# Tuning a minibinder against an SH3 domain-containing protein from Flavobacteriaceae

A tyrosine, with its broad ring and hydrogen-bonding hydroxyl, sits in a loop of this SH3 domain-containing protein from Flavobacteriaceae, beside a patch of aliphatic side chains and glutamates. A 63-residue minibinder is designed against that surface. Every structure here is a model, and every effect on binding comes from computation, not experiment.

Target sequence: MKYLIGILFFTTSLNLFGQVAIINDKDGFTNVRLKPQQNSEIIYNLKTNQVFWFGEEDFYSDNVDWIMVEITKNKYSIECGSLDNLIGYVHKSRIKPLNTIKEYKGTELEFYYKTQPFNEKNKIIDYQNDYIVSIEGLHPWGTDGGKPKIEVKELEIKIKENSITVPEILISDIYECDNNFNIYKIGQTYFVHQWNSDGAGAYEIVWVFTEKGIEQRLVGTII

Starting binder sequence: SVLEYLQRNADLLENLSPEEAFKIFHVQLAKKFGITDPEEVKKILKDFYSKELGLEEKAAYFS

Predicted complex (target, then binder):
């Protein structure tokens, strides 16, 4: 089996579940435990409106109470070549799948990617065995080792009349991106969820923000 | 300026580990300011974490 390491890399993707949730919580946080039981060591605290991956099949099963979750290692899911997300367990009663929230259809939010053809001129591109492993020091979401076709020039976010600042670095690793997404809203917090690209390059992104700015960016792959 | 660039990215730098910050900003400082010496980049980040952000534990990573 000449590609065993490569197969294990794809089959052990950090986004095994592909479904995202927030906590279903009255206290503003929920404990994430090392083992699927109430008295297990607490390894993390999920906060209100923090987005994470969860085991959807087990979540909808009557026989499983403690659900495996995967949490991005930093607030923005910025990866420099190593994905080391946190794996733990949360009681199913504390999980609210994002897609169970009523989709936002209002007119107060403008969310728009300005895209352009990939321009490799004056970019630092790192190769390993003829595959691209990073662009400008970041993992290039949307590709499978080849050059991207489409890059994001700007992400425009406006709520009512107010523009939200999006740091350049937060869009500089997003490729093969389009304007096909679902929007959810809870209170003053917006969630913009989409799948980009295809095949081995397919990835999921969730933007979490308010009028005050970006609170989280979750990025990952299921493959 | 380098300082102004880092100040515009202060929230990001606060949320990154020092190792992640070095990997990203080593590339960015080389591209934007021609700063290619890894030791110079470490000093710039160390000073920014300590003097501008007050994050001494992160600054110590670059010792």
């Amino acid at each position: 089996m000449k590609y065993l390491i490569g197969i294990l890399f794809f089959t052990t993707s950090l986004n095994l579940f592909g479904q995202v949730a927030i906590i279903n919580d009255k206290d503003g946080f929920t404990n994430v435990r090392l083992k699927p039981q109430q008295n297990s060591e607490i390894i993390y605290n999920l906060k209100t409106n923090q987005v994470f991956w969860f085991g959807e099949e087990d979540f909808y099963s009557d026989n499983v109470d403690w659900i495996m979750v995967e949490i991005t290692k930093n607030k923005y899911s910025i990866e420099c070549g190593s994905l080391d997300n946190l794996i733990g367990y949360v009681h199913k009663s504390r999980i609210k799948p994002l897609n169970t929230i009523k989709e936002y259809k209002g007119t107060e939010l403008e969310f728009y990617y300005k895209t352009q053809p990939f321009n490799e001129k004056n970019k630092i591109i790192d190769y390993q065995n003829d595959y691209i492993v990073s662009i400008e020091g970041l993992h290039p979401w949307g590709t499978d080792g080849g050059k991207p076709k489409i890059e994001v020039k700007e992400l425009e976010i406006k709520i009512k009349e107010n523009s939200i600042t999006v740091p350049e670095i937060l869009i500089s690793d997003i490729y093969e991106c389009d304007n096909n997404f679902n929007i959810y809203k809870i209170g003053q917090t917006y969630f913009v969820h989409q799948w980009n690209s295809d095949g081995a390059g397919a990835y999921e992104i969730v933007w979490v923000f308010t009028e005050k700015g970006i609170e989280q960016r979750l990025v990952g792959t299921i493959i | 300026s380098v300082l102004e660039y880092l100040q515009r990215n202060a929230d990001l730098l606060e949320n990154l580990s020092p190792e992640e910050a070095f990997k990203i900003f080593h590339v960015q400082l080389a591209k934007k300011f021609g700063i290619t010496d890894p030791e110079e980049v470490k000093k710039i980040l160390k000073d920014f974490y300590s003097k501008e952000l007050g994050l001494e534990e992160k600054a110590a990573y670059f010792s």

The binder presents two helices. On helix 1, its Asp11 hydrogen-bonds to target Tyr76, and its Leu12 rests against target Tyr76, Ile78 and Ile169. On helix 2, its Ile24 contacts target Ile78, Cys80 and Leu138, while its Glu20, Lys31 and Lys32 form salt bridges with target Lys73, Glu136 and Glu168, respectively.

Each variant carries one new binder mutation and is compared with the parent, the best design so far.

## p.Lys32Leu

With p.Lys32Leu in place, the binder is predicted to hold the target about as tightly as before. Leucine cannot keep the salt bridge from helix 2 to target Glu168, and it only grazes target Glu136. The binder shifts, losing several contacts, including its Asp11 hydrogen bond, while its Arg8 pairs with Glu168 and its Leu12 reaches target Pro167. These gains may offset the losses. The parent stays.

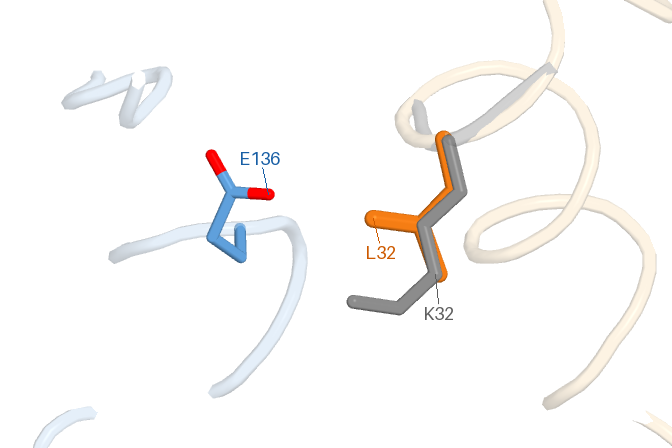
The p.Lys32Leu site near target Glu136, with the old binder laid onto the new pose, the old side chain gray, the new one orange and target residues blue. These views use one predicted model apiece and draw its polar contacts as dashes; the text counts only contacts that most of the models share.

## p.Lys32Ala

p.Lys32Ala in the binder is expected to leave affinity essentially intact. Alanine makes no lasting target contact, and binder Phe25 slips off target Ile169. With both leucine and alanine tolerated, the bridge to target Glu168 seems to be worth little in this pose. The parent is unchanged.

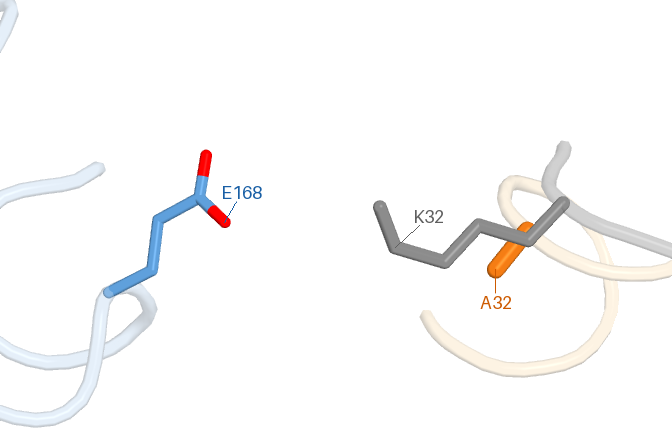
The p.Lys32Ala site with target Glu168.

## p.Asp11Gln

p.Asp11Gln greatly strengthens predicted binding. On helix 1, aspartate hydrogen-bonds to target Tyr76; the longer, neutral glutamine bonds instead to the backbone of target Lys212. Unlike a charged aspartate, its amide can donate hydrogen bonds as well as accept them.

The pose shifts too. Binder Arg8 now lies against target Glu168, adding a salt bridge and a hydrogen bond between their backbones. The binder gives up its Glu20 salt bridge and the contacts of its Leu12 and Leu16 with target Ile169 and Ile78, respectively. The gain plausibly reflects this whole reseating. This variant becomes the parent, and in it binder Lys32 pairs with target Glu136.

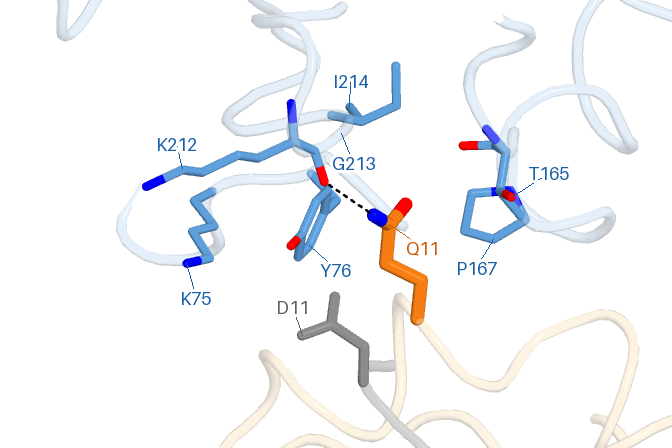
The p.Asp11Gln site among target residues including Tyr76, Thr165, Pro167 and Lys212.

## p.Gln11Ile

Once p.Gln11Ile is introduced, the modelled binder holds the target more loosely. Isoleucine leans on target Thr165 but has no polar group to offer the backbone of target Lys212. Binder Arg8 also loses its backbone bond to target Glu168, suggesting that glutamine helps position helix 1. Gln11 stays.

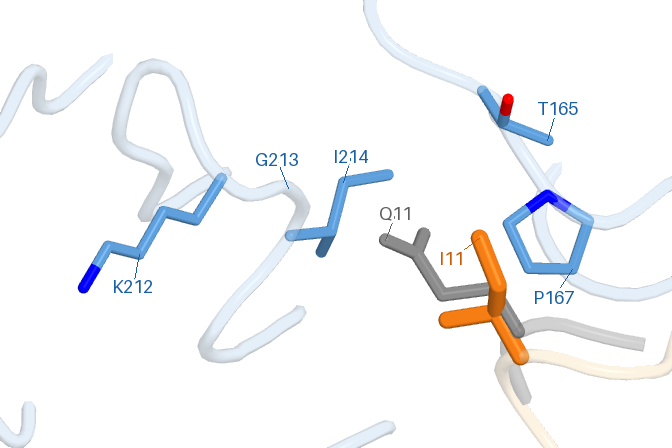
The p.Gln11Ile site with target Thr165, Pro167 and Lys212.

## p.Ala30Glu

p.Ala30Glu is expected to make little difference to affinity. Neither alanine nor glutamate at this helix 2 position touches the target consistently, so the new charge apparently finds no partner. The parent is kept.

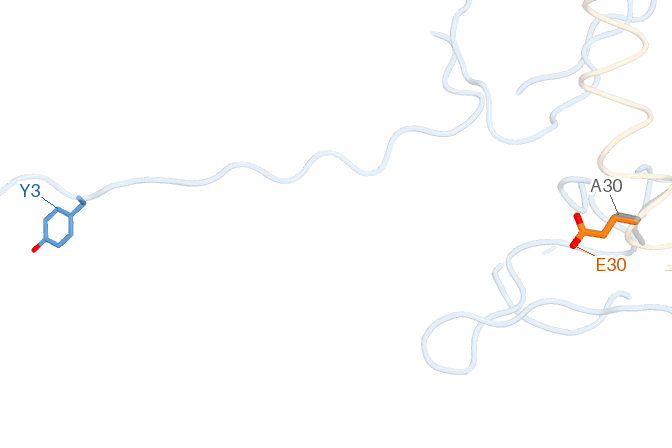
The p.Ala30Glu site with target Tyr3.

## p.Ile24Phe

p.Ile24Phe sharply weakens predicted binding. In the parent, this helix 2 isoleucine sits against target Ile78. With phenylalanine, the complex cannot be modelled with confidence, so no new contacts can be read. A rigid ring may be too bulky for the space. Ile24 stays.

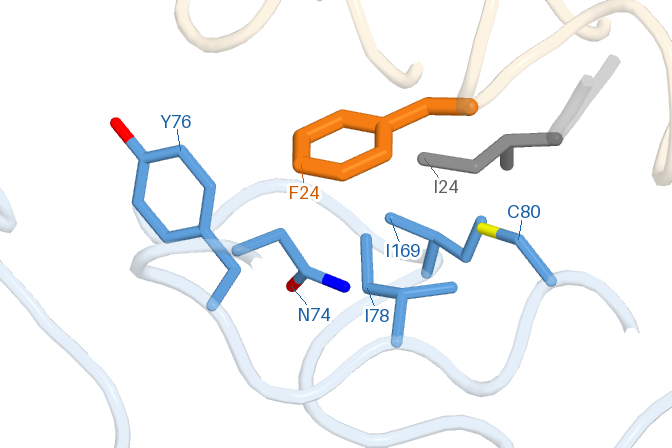
The p.Ile24Phe site with target Tyr76, Ile78, Cys80 and Ile169.

## p.Thr36Val

Carrying p.Thr36Val, the binder is predicted to bind less tightly. The mutation trades a hydroxyl for a methyl group in a binder loop. Neither residue has a persistent target contact, so the interface does not explain the loss. Threonine is retained.

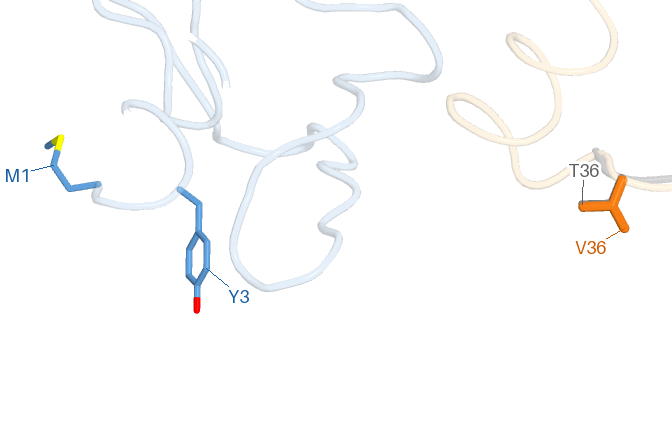
The p.Thr36Val site with target Met1 and Tyr3.

## p.Leu12Tyr

p.Leu12Tyr is expected to lower affinity substantially. The parent's leucine, on helix 1, nestles among target Tyr76, Ile78 and Pro167. Tyrosine keeps these neighbours and reaches target Ile169 and Leu170, but binder Leu16 loses touch with Tyr76. Touching more residues need not mean fitting better: the ring may crowd this largely nonpolar patch. Leu12 stays.

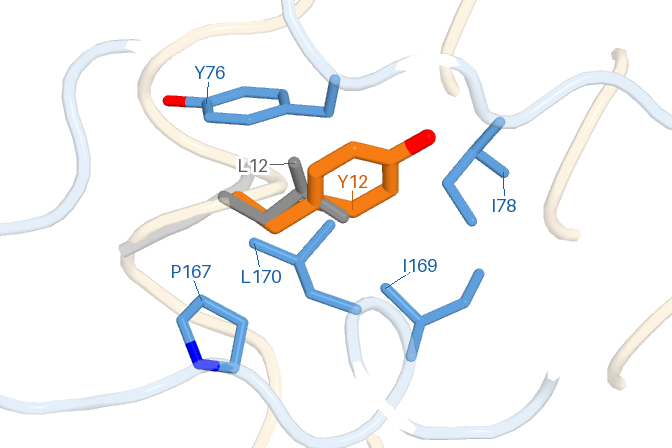
The p.Leu12Tyr site with target Tyr76, Ile78, Pro167, Ile169 and Leu170.

## p.Ala30Met

p.Ala30Met leaves computed binding about where it was. Methionine offers a long, flexible, nonpolar side chain, yet it engages the target no more steadily than alanine does. The parent stands.

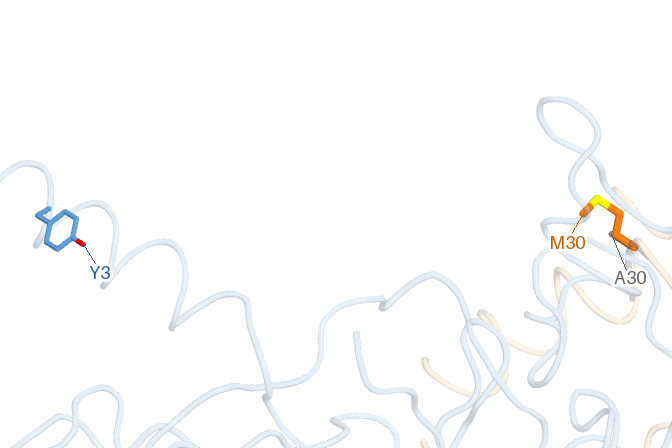
The p.Ala30Met site with target Tyr3.

## p.Lys32Glu

With p.Lys32Glu, the binder is predicted to bind far more loosely. The parent's salt bridge to target Glu136 becomes impossible, and no reliable placement of the binder emerges. Repulsion between like charges is a reasonable inference. The tolerated leucine and alanine belong to the earlier parent, where this lysine had a different partner. Lys32 stays.

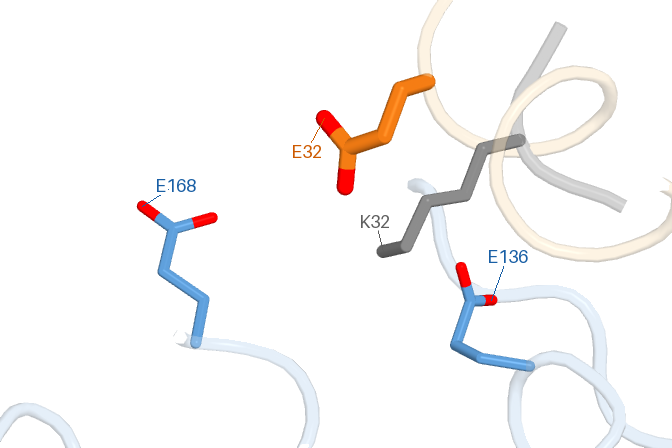
The p.Lys32Glu site with target Glu136 and Glu168.

## p.Ala30Arg

p.Ala30Arg is expected to cause a large drop in affinity. Like alanine, arginine forms no stable target contact here. Since glutamate and methionine are both tolerated, length alone is an unlikely cause, and the contacts offer no explanation. Ala30 stays.

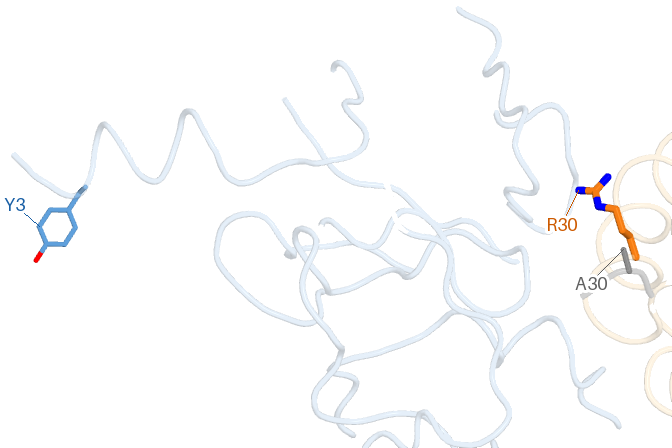
The p.Ala30Arg site with target Tyr3.

## p.Gln28Ala

p.Gln28Ala severely weakens predicted binding. This helix 2 glutamine hydrogen-bonds to the backbone of target Glu136 while lying against target Leu138 and Ile169. Alanine is too short and lacks the amide, and the variant's position on the target becomes uncertain. Glutamine appears to be an anchor, although this mutation cannot separate its polar role from its packing. It is retained.

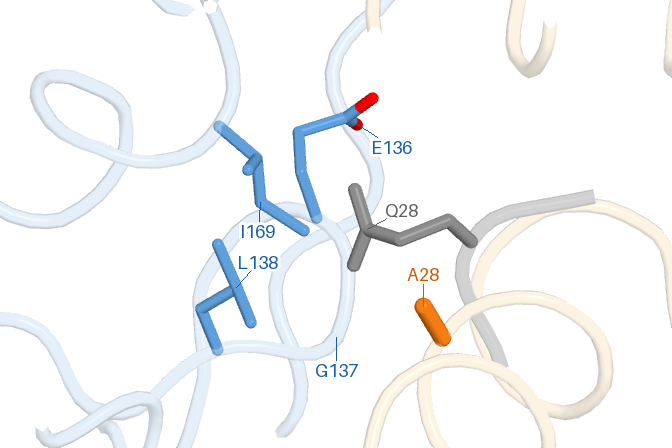
The p.Gln28Ala site with target Glu136, Gly137, Leu138 and Ile169.

## p.Arg8Lys

After p.Arg8Lys, the modelled binder holds the target much as before. Lysine on helix 1 reproduces the packing, salt bridge and backbone hydrogen bond that arginine makes with target Glu168. Either long, positive side chain seems to serve. The parent keeps Arg8.

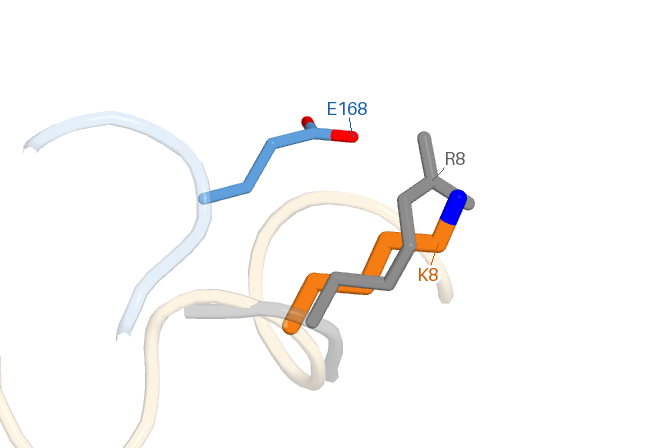
The p.Arg8Lys site with target Glu168.

## p.Lys31Leu

p.Lys31Leu is expected to lower affinity. The parent's helix 2 lysine runs along target Ile124, Glu136 and Gly137 and forms a salt bridge with target Asp126. Leucine retains only Ile124 and Glu136. Binder Val27 and Gln28 also lose contact with target Gly137 and Leu138, respectively, although binder Gln11 gains a bond to the backbone of target Ile214. Leucine probably lacks the reach and polar tip this spot favors. The parent stays.

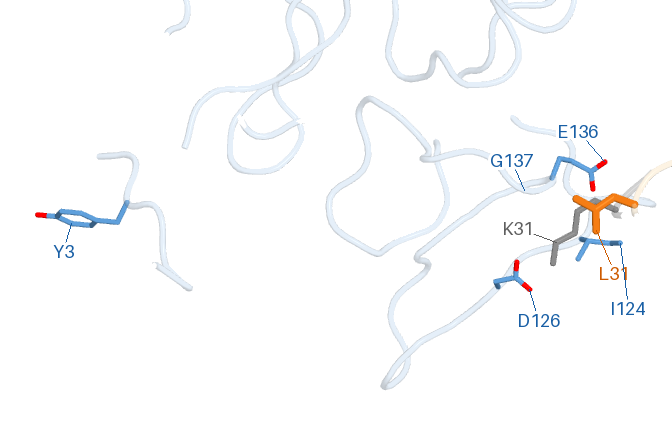
The p.Lys31Leu site with target Ile124, Asp126, Glu136 and Gly137.

## p.Lys32His

p.Lys32His greatly weakens computed binding. Histidine touches and hydrogen-bonds to target Glu136, but being shorter and mostly neutral, it does not preserve the salt bridge. Binder Gln11 switches its bond from the backbone of target Lys212 to that of Ile214, and binder Asn15 gains a bond to target Lys75. In this pose, a hydrogen bond seems a poor substitute for the charge pair. Lys32 stays.

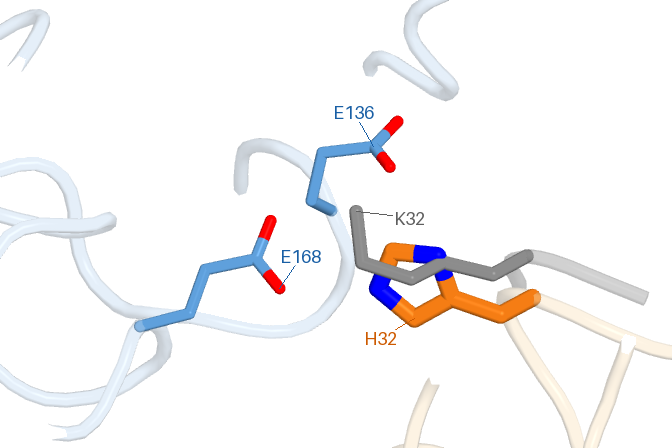
The p.Lys32His site with target Glu136 and Glu168.

## p.Leu12Phe

With p.Leu12Phe, the binder is predicted to bind more loosely. Like tyrosine, phenylalanine adds target Ile169 and Leu170 to leucine's contacts, though its penalty is smaller. Together the variants suggest that the ring fits poorly and that a hydroxyl compounds the problem. Leu12 is kept.

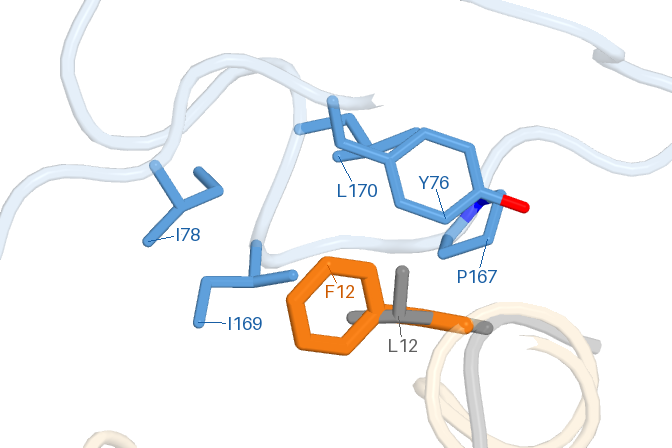
The p.Leu12Phe site with target Tyr76, Ile78, Pro167, Ile169 and Leu170.

## p.Lys32Phe

p.Lys32Phe is expected to reduce affinity steeply. The ring rests on target Glu136 without pairing with its charge, and binder Lys31 loses its packing against that residue. Every replacement tested in this parent removes the salt bridge and fares far worse, which points to the charge, though ring bulk may contribute. Lys32 stays.

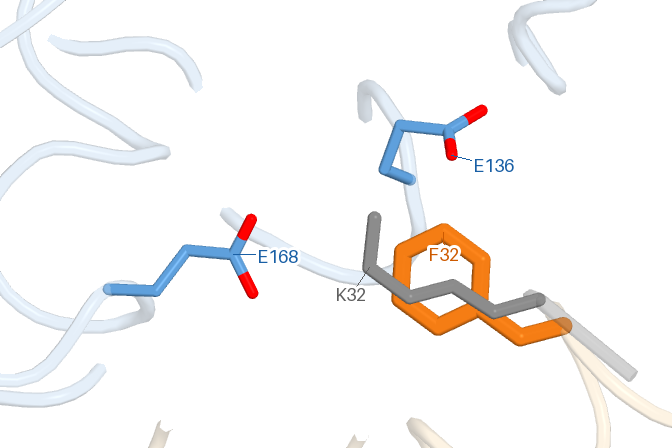
The p.Lys32Phe site with target Glu136 and Glu168.

## p.Lys31Tyr

p.Lys31Tyr strengthens predicted binding. Tyrosine preserves lysine's contacts with target Ile124, Glu136 and Gly137, and it replaces the salt bridge to target Asp126 with packing and a hydrogen bond. Set beside leucine, this suggests that the position rewards reach and a polar tip without requiring a charge, and that the ring supplies useful surface. This variant becomes the parent.

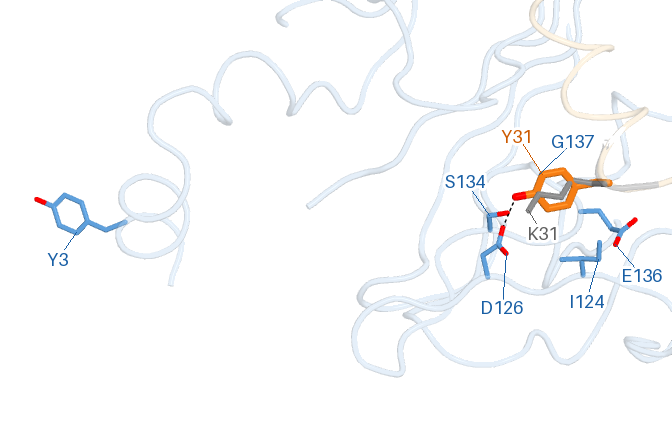
The p.Lys31Tyr site with target Ile124, Asp126, Ser134, Glu136 and Gly137.

## The resulting binder

The best design combines p.Asp11Gln and p.Lys31Tyr. It is predicted to bind far better than the starting design, and its interface is modelled with confidence.

Final binder sequence: SVLEYLQRNAQLLENLSPEEAFKIFHVQLAYKFGITDPEEVKKILKDFYSKELGLEEKAAYFS

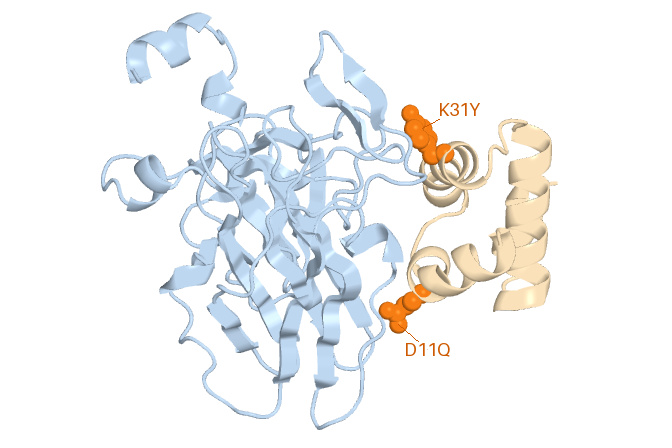
The whole final complex, with the target pale blue, the binder pale orange and the side chains that differ from the start as orange spheres.

## What this target wants from a binder

On binder helix 1, the predictions favor arginine or lysine at position 8 against target Glu168, glutamine at 11 to reach the backbone of target Lys212, and leucine at 12 among target Tyr76, Ile78 and Pro167. Binder Tyr5, Asn9 and Asn15 also touch the target but are untested.

On helix 2, they favor isoleucine at 24 against target Ile78 and Cys80, and glutamine at 28 to bond to the backbone of target Glu136 and cover Leu138 and Ile169. Position 31 does best with tyrosine reaching target Asp126, and position 32, in the final pose, with lysine paired to target Glu136.

The predictions argue against aromatic rings at binder positions 12, 24 and 32, a negative charge at 32, shortening Gln28 to alanine, and purely aliphatic side chains at 11 and 31. They also disfavor arginine at 30 and valine at 36, even though neither makes steady contact with the target.